# Nanobody mutations against an ImmA/IrrE family metallo-endopeptidase

Target, from Corynebacterium sp. 13CS0277 (possibly a single domain): MGVRVAYNPQLPYKGLWVAERSMIVLRPHLHPVVERCTLAHELGHAACGHVSTPPAWLHARQEREADQYAARLLIPPDAYAAAEFDHGPHPGGIAKELGVTTHLVEVWRTLNRKDHP

Starting nanobody: QVQLVESGGGLAQAGGSLRLSCAASGRTSDKLTYAWFRQPPGKEREFVAAGIFRLNLTYYADSVKGRFTISRDNAKNTVYLQMNSLKPEDTAVYYCAAARRLTLRYEELYDYWGQGTQVTVSS

Computed backbone of the complex, before any changes:
């Protein structure tokens, strides 16, 4: 029915989307911020309807889409603006303030860049 | 601000059932992650169940999987814990918790907490 979560200490990845079972598998004992971002990334696979074992030509696109979903889910625009005001352009400080990885801050920035006239 | 008020605790016999309620108030309560934690007598507080209802995602501790169900009534802004097949080891103070940020089992990431409700299961 809905998305389920399981933990598997033998998982070689931080997370995995198993489309056939509507299940997210996580590696246990991740840092809480890493787990949050990993869960959000796997939810991106679920939300986008990604297949579990995509061919190589599709894999990079699926990973990018899942990252974009995670960034949108975890980083509200007003929270980002406040963090950037306080910390300047330093992704480490912004990421710490927002409770996400620096990778997702970078994804969010790319997703929300404006062309300046 | 979000306020959480638990109810529905009490005494049950082993094999019995109880349903806990957690009434949530506040404008963004529909966007929160909800969880139940419990503190058995003389033990550390432990995770029971979490729900991210907008995302249709639930997660359960192994000790309660198949026996307990977390759910939400959107109209009443109330989260439930249905507890079936109760065991004496389920005896604890049960706490409703909510988080603004996505999380499942890390209690330190939950922002809002209820006062707790006692559940006692006799043999």
């Amino acid at each position: 029915m809905g998305v389920r979560v399981a933990y598997n200490p033998q998982l070689p990845y931080k997370g995995l989307w198993v489309a056939e079972r509507s299940m997210i598998v996580l590696r246990p004992h991740l840092h809480p911020v890493v787990e949050r971002c990993t869960l959000a990334h796997e939810l991106g696979h679920a939300a986008c309807g990604h297949v579990s074992t995509p061919p190589a030509w599709l894999h990079a696109r699926q990973e990018r889409e899942a990252d974009q979903y995670a960034a949108r889910l975890l980083i509200p625009p007003d929270a980002y603006a406040a963090a950037e005001f306080d910390h300047g352009p330093h992704p480490g400080g912004i990421a710490k303030e927002l409770g996400v990885t620096t990778h997702l801050v970078e994804v969010w920035r790319t997703l929300n860049r404006k062309d300046h006239p | 601000q979000v306020q959480l008020v638990e109810s529905g605790g009490g005494l049950a016999q082993a094999g019995g059932s109880l349903r806990l309620s957690c009434a949530a108030s506040g404008r963004t309560s529909d966007k929160l992650t909800y969880a139940w934690f419990r503190q058995p007598p003389g033990k550390e507080r432990e995770f029971v169940a979490a729900g991210i209802f907008r995302l249709n995602l639930t997660y359960y501790a192994d000790s309660v999987k198949g026996r307990f169900t977390i759910s939400r009534d959107n109209a009443k802004n109330t989260v439930y814990l249905q507890m079936n097949s109760l065991k004496p080891e389920d005896t604890a103070v049960y706490y409703c918790a909510a988080a603004r940020r996505l999380t499942l089992r890390y209690e330190e990431l939950y922002d809002y907490w209820g006062q707790g409700t006692q559940v006692t299961v006799s043999s």

The site combined the target's N-terminal strand (V3, V5, Y7) with helices bearing hydrophobic L39, A40, L43 and L74 and charged E35 and R36. The nanobody's CDR2 lay along the strand, while CDR3 reached both strand and helices. All structures and binding effects here were computed predictions, not measurements.

Each round mutated the reference, meaning the best design so far. Mutations were carried forward only if the variant improved on it.

## Round 1: L104W and R105K

L104W with R105K was predicted to weaken affinity greatly. In the reference, binder L104 rested against target V5 and L39, and binder R105 against target Y7. The variant could not be placed reliably. Tryptophan may have been too bulky, though its effect was not separated from lysine's.

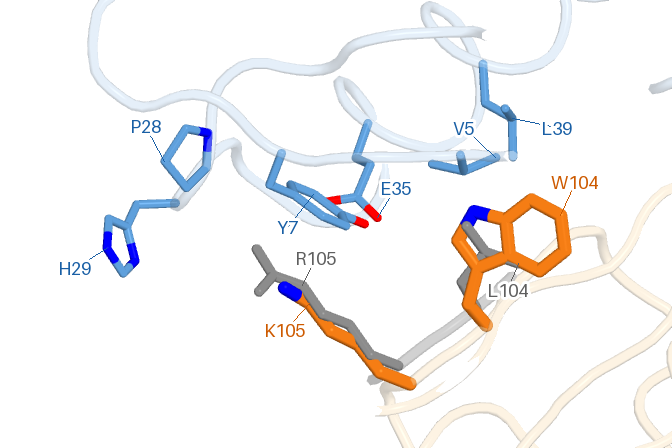
L104W and R105K near target V5, Y7 and L39, with old side chains gray, new ones orange and target residues blue. Here and below, any dashes link polar atoms that lie close in one sampled model; some don't hold up in repeat predictions, and the text doesn't count them.

## Round 2: L57M and R105M

Of the reference and the L57M/R105M variant, the better predicted binder was the reference. Binder L57 had touched target V3, V5 and L43. Methionine kept that position hydrophobic but added flexibility, and at 105 it removed a charge beside target Y7. With no dependable model, the cause stayed open.

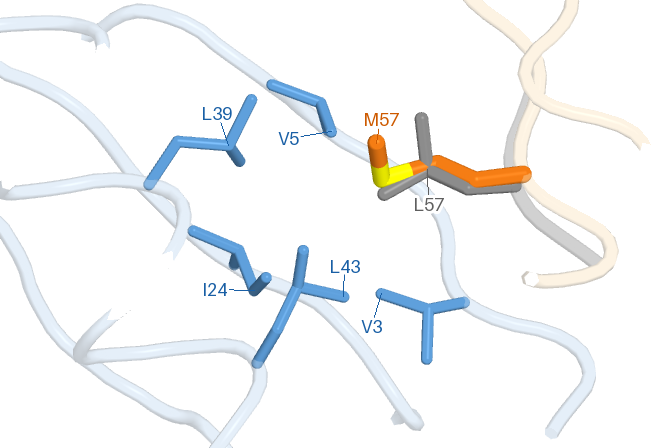
L57M beside target V3, V5 and L43.

## Round 3: L57F and R101V

Given L57F and R101V, the variant was expected to fall far short of the reference, and its placement was uncertain. Binder R101 had hydrogen-bonded to the backbone of target E97, which a valine side chain cannot do. Phenylalanine may also have crowded the target strand.

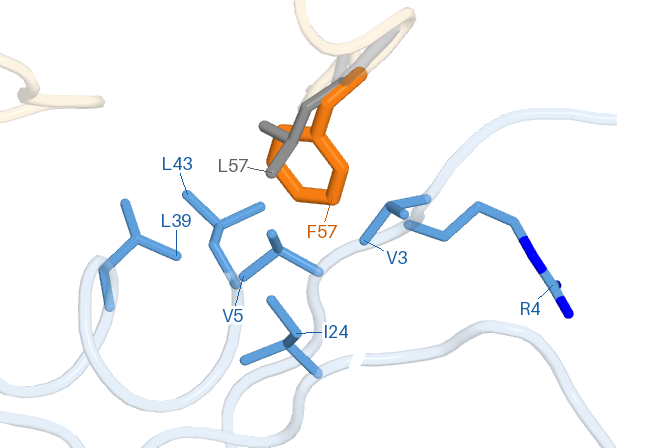
L57F overlaid on the reference pose, near target V3, V5 and L43.

## Round 4: Y59F and L102V

The predicted affinity of the Y59F/L102V variant came out far behind the reference, without a trustworthy complex. Binder L102 had nestled among target L39, A40 and L74, which shorter valine might not reach. Phenylalanine kept the ring that binder Y59 had set against target V5 and Y7, but lacked its hydroxyl.

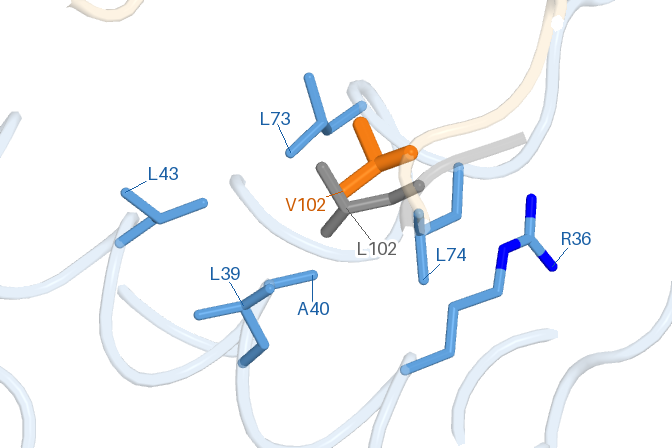
L102V among target L39, A40 and L74.

## Round 5: R101E and R105S

R101E with R105S sharply weakened computed affinity. Binder R101 had sat near the like-charged target R36, so charge reversal might have looked attractive, yet no clear binding mode emerged. Losing the arginines' contacts with target E97 and Y7 may have outweighed any electrostatic benefit.

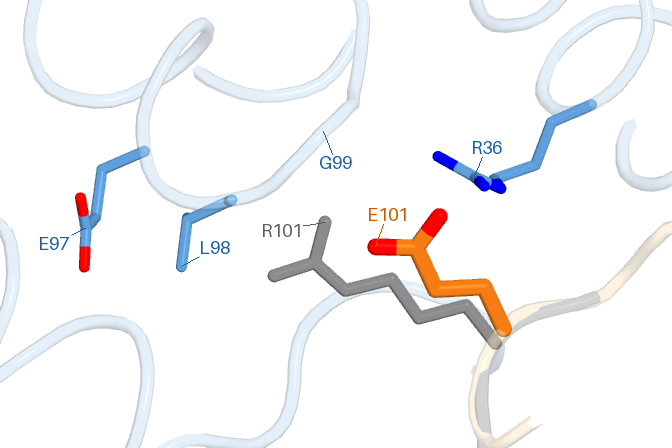
R101E overlaid on the reference pose, near target R36 and E97.

## Round 6: L57F and R105Y

Between the reference and the L57F/R105Y variant, predictions strongly favored the reference. Aromatic rings replaced the side chains that had met target V3, V5, L43 and Y7. Rigid rings may have fitted poorly along that strand, but the variant's geometry was too uncertain to tell.

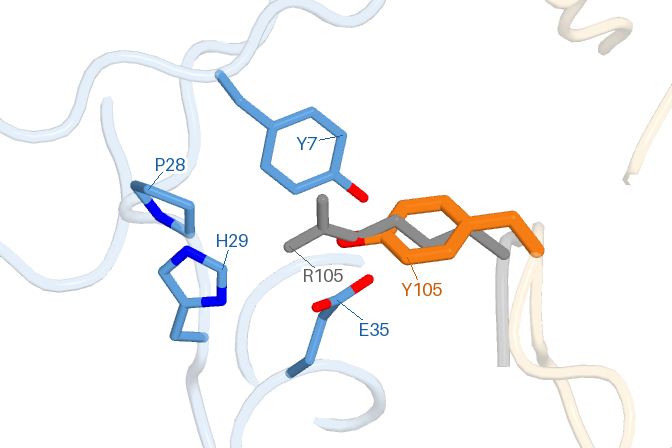
R105Y near target Y7, P28 and H29.

## Round 7: R101I and E108N

With R101I and E108N, the variant was expected to bind less well than the reference, and its position was unresolved. Binder E108 had only grazed target P32, whereas isoleucine gave up arginine's hydrogen bond to target E97. That made R101I the likelier cause, although it was not isolated.

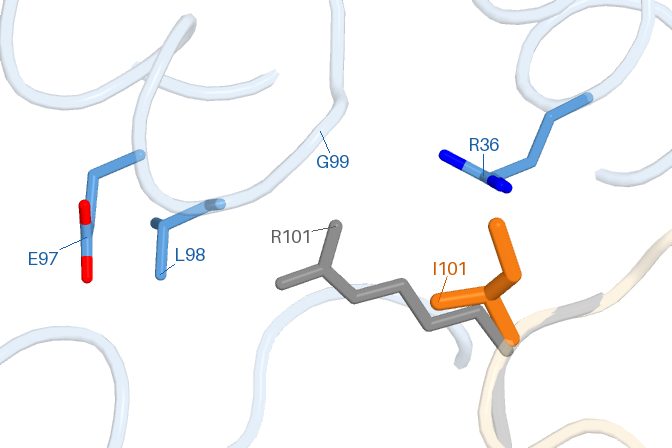
R101I overlaid on the reference pose, near target R36 and E97.

## Round 8: Y59R and Y106V

Set against the reference, the modelled affinity of Y59R/Y106V trailed badly, with no credible docking. Binder Y59 had covered target V5 and Y7. Binder Y106 had touched target P32 and E35 and hydrogen-bonded to the backbone of L30. Removing both rings plausibly loosened two patches at once.

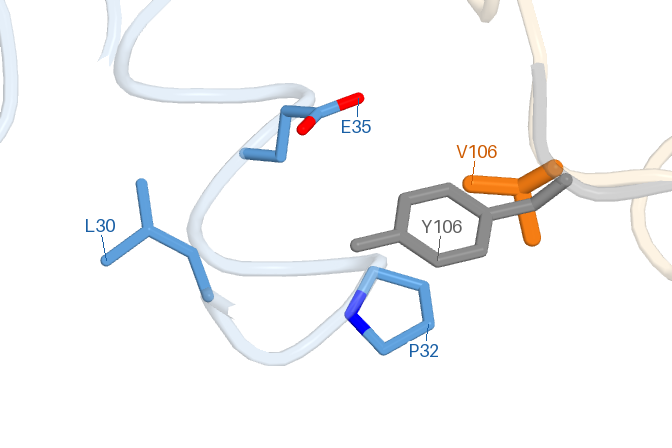
Y106V overlaid on the reference pose, near target L30, P32 and E35.

## Round 9: L57D and L102I

L57D with L102I was predicted to reduce affinity severely, and gave no reliable structure. Aspartate brought charge to where leucine had met hydrophobic target V3, V5 and L43, probably at a desolvation cost. Isoleucine's branching may also have fitted poorly against target L39 and A40.

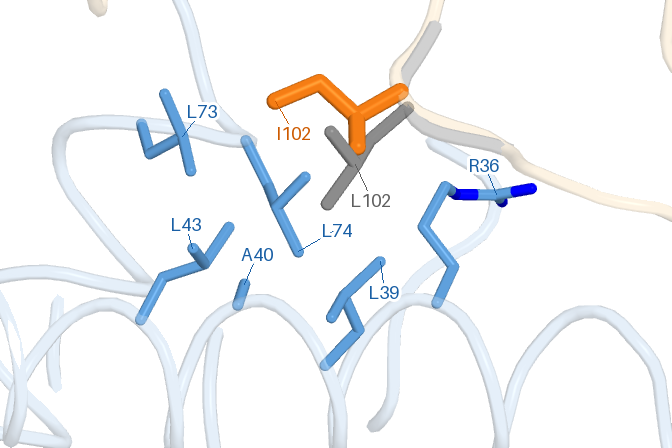
L102I among target L39, A40 and L74.

## Round 10: L57I and R101Q

Of the reference and the L57I/R101Q variant, the reference was the better computed binder. Isoleucine changed the shape facing target V3 and V5, and glutamine may have been too short to reach target E97. The modelled complex was too doubtful to confirm either explanation.

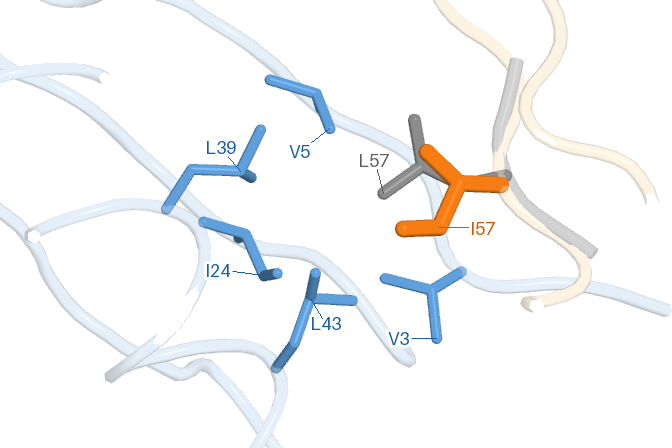
L57I beside target V3, V5 and L43.

## Round 11: L102E and R105N

Given L102E and R105N, binding was expected to fall far below the reference. No convincing arrangement was found. Glutamate would have buried a charge among target L39, A40 and L74, while asparagine offered less surface to target Y7.

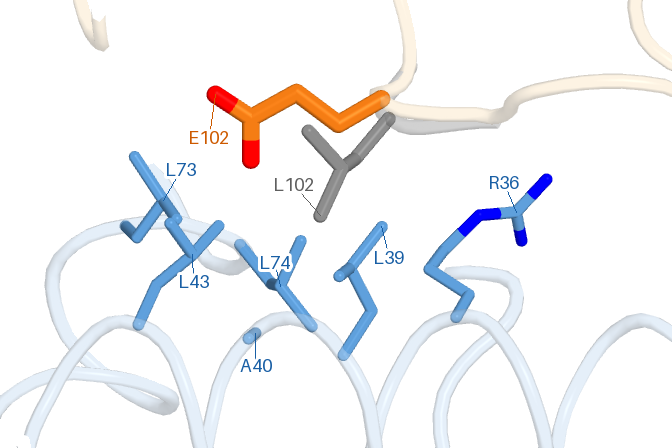
L102E overlaid on the reference pose, near target R36, L39 and L74.

## Round 12: L102D and Y106L

The predicted affinity of L102D/Y106L came out far behind the reference, with its orientation unsettled. Aspartate probably suited the hydrophobic pocket poorly despite nearby target R36, and leucine could not reproduce tyrosine's hydrogen bond to target L30.

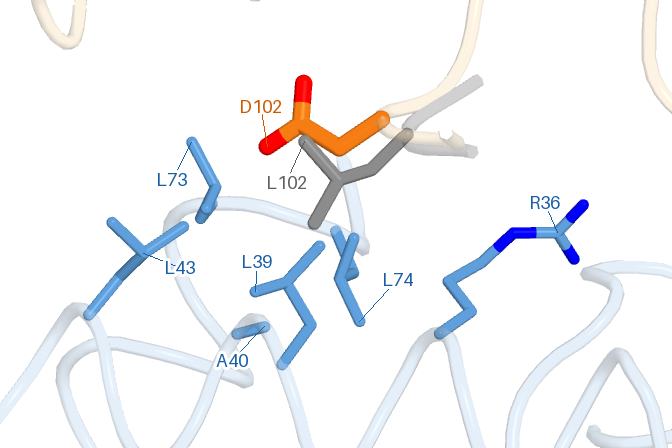
L102D overlaid on the reference pose, near target R36, L39 and L74.

## Round 13: L57R and T58S

L57R with T58S greatly lowered predicted affinity, leaving the starting design as the reference. Binder T58 had only brushed target V3 and V5. A long, charged arginine facing those valines was the more plausible problem, though the variant yielded no firm model.

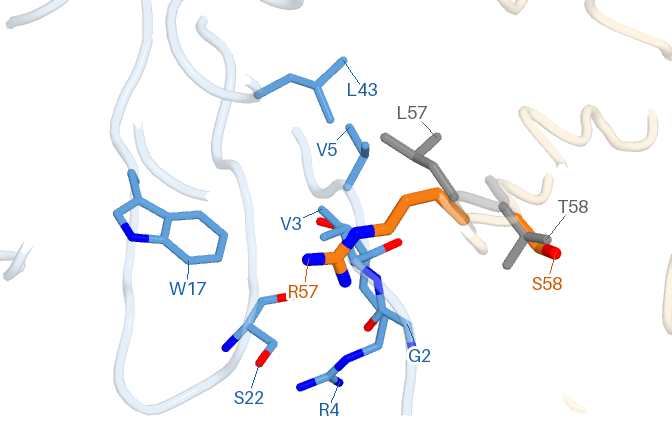
L57R and T58S overlaid on the reference pose, near target V3, R4 and V5.

## Round 14: L57A and Y106N

Of the reference and the L57A/Y106N variant, the better predicted binder was the variant, by a wide margin. It became the reference.

Both side chains lost contacts. Binder A57 touched target V3 but no longer V5 or L43. Binder N106 lacked the hydrogen bond to target L30 and merely skimmed P32 and E35. However, binder T58 gained backbone-to-backbone hydrogen bonds with target V3 and V5. Small alanine may have let CDR2 settle close enough to pair with the target strand, although neither mutation was tried alone.

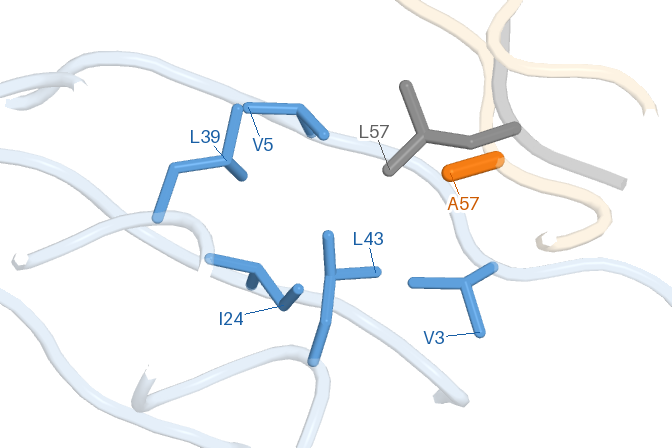
L57A beside target V3, V5 and L43.

## Round 15: N56A and Y59Q

Given N56A and Y59Q, the variant was expected to fall far short of the new reference, and could not be positioned with confidence. Binder N56 had touched target G2 and hydrogen-bonded to the backbones of M1 and V3. Alanine lacked the side chain for the M1 bond, and glutamine lacked the ring that had met target V5 and Y7. Either loss could have mattered, and both mutations were dropped.

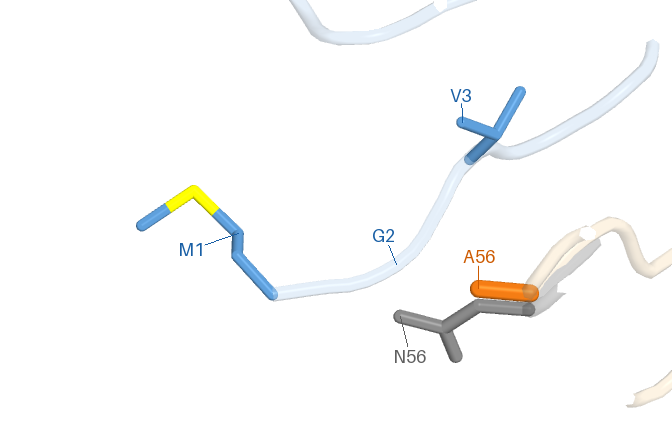
N56A overlaid on the reference pose, near target M1, G2 and V3.

## Round 16: R54H and N106R

The predicted affinity of R54H/N106R came out ahead of the reference, and both mutations were kept. Where asparagine had made little contact, binder R106 formed a salt bridge with target E35, leaned on P32 and restored the hydrogen bond to the L30 backbone. Binder position 54 scarcely reached target L73 before or after, so N106R was the likelier contributor, though not isolated.

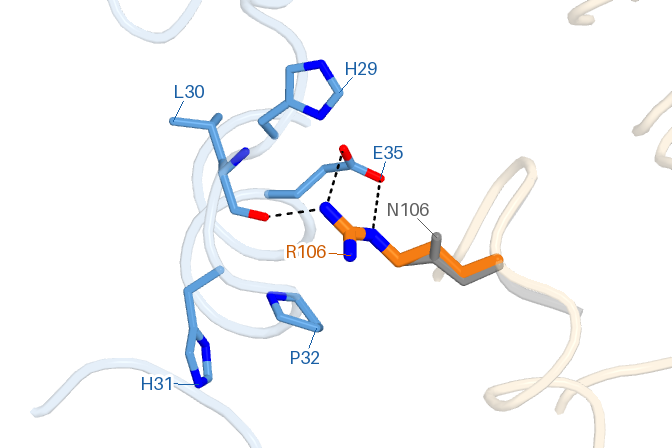
N106R near target L30, P32 and E35.

## The resulting design

The best design carried R54H, L57A and Y106R relative to the start. It was predicted to bind far better, with a confidently modelled interface.

Final sequence: QVQLVESGGGLAQAGGSLRLSCAASGRTSDKLTYAWFRQPPGKEREFVAAGIFHLNATYYADSVKGRFTISRDNAKNTVYLQMNSLKPEDTAVYYCAAARRLTLRREELYDYWGQGTQVTVSS

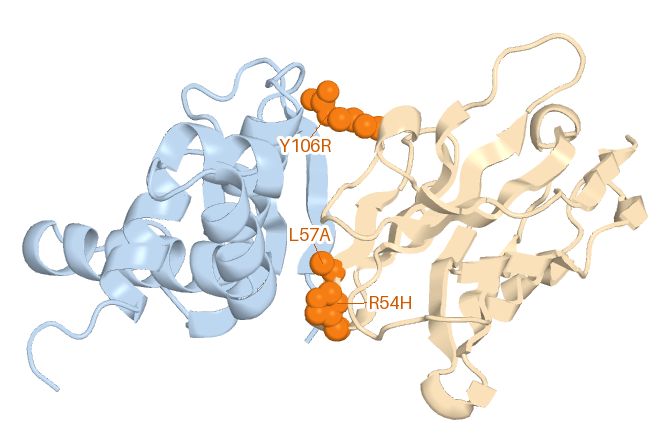
The final complex, with the target pale blue, the binder pale orange and the side chains changed by R54H, L57A and Y106R as orange spheres.

## What this target wanted

Mutations always came in pairs, so preferences at single positions remained inferences.

Along the target strand, predictions favored backbone pairing through binder N56 and T58, with a small alanine at 57 and tyrosine at 59 against target V5 and Y7.

In CDR3, they favored leucine at 102 among target L39, A40 and L74, and leucine at 104 against target V5, Y7 and L39. Three binder arginines completed the interface: R101 reaching the backbone of target E97, R105 lying against target Y7, and R106 pairing with target E35.

The predictions argued against bulky or charged residues at binder position 57, acidic or beta-branched ones at 102, and tryptophan at 104. Every variant replacing binder Y59, R101 or R105 also fared worse, even those that removed the apparent repulsion between R101 and target R36.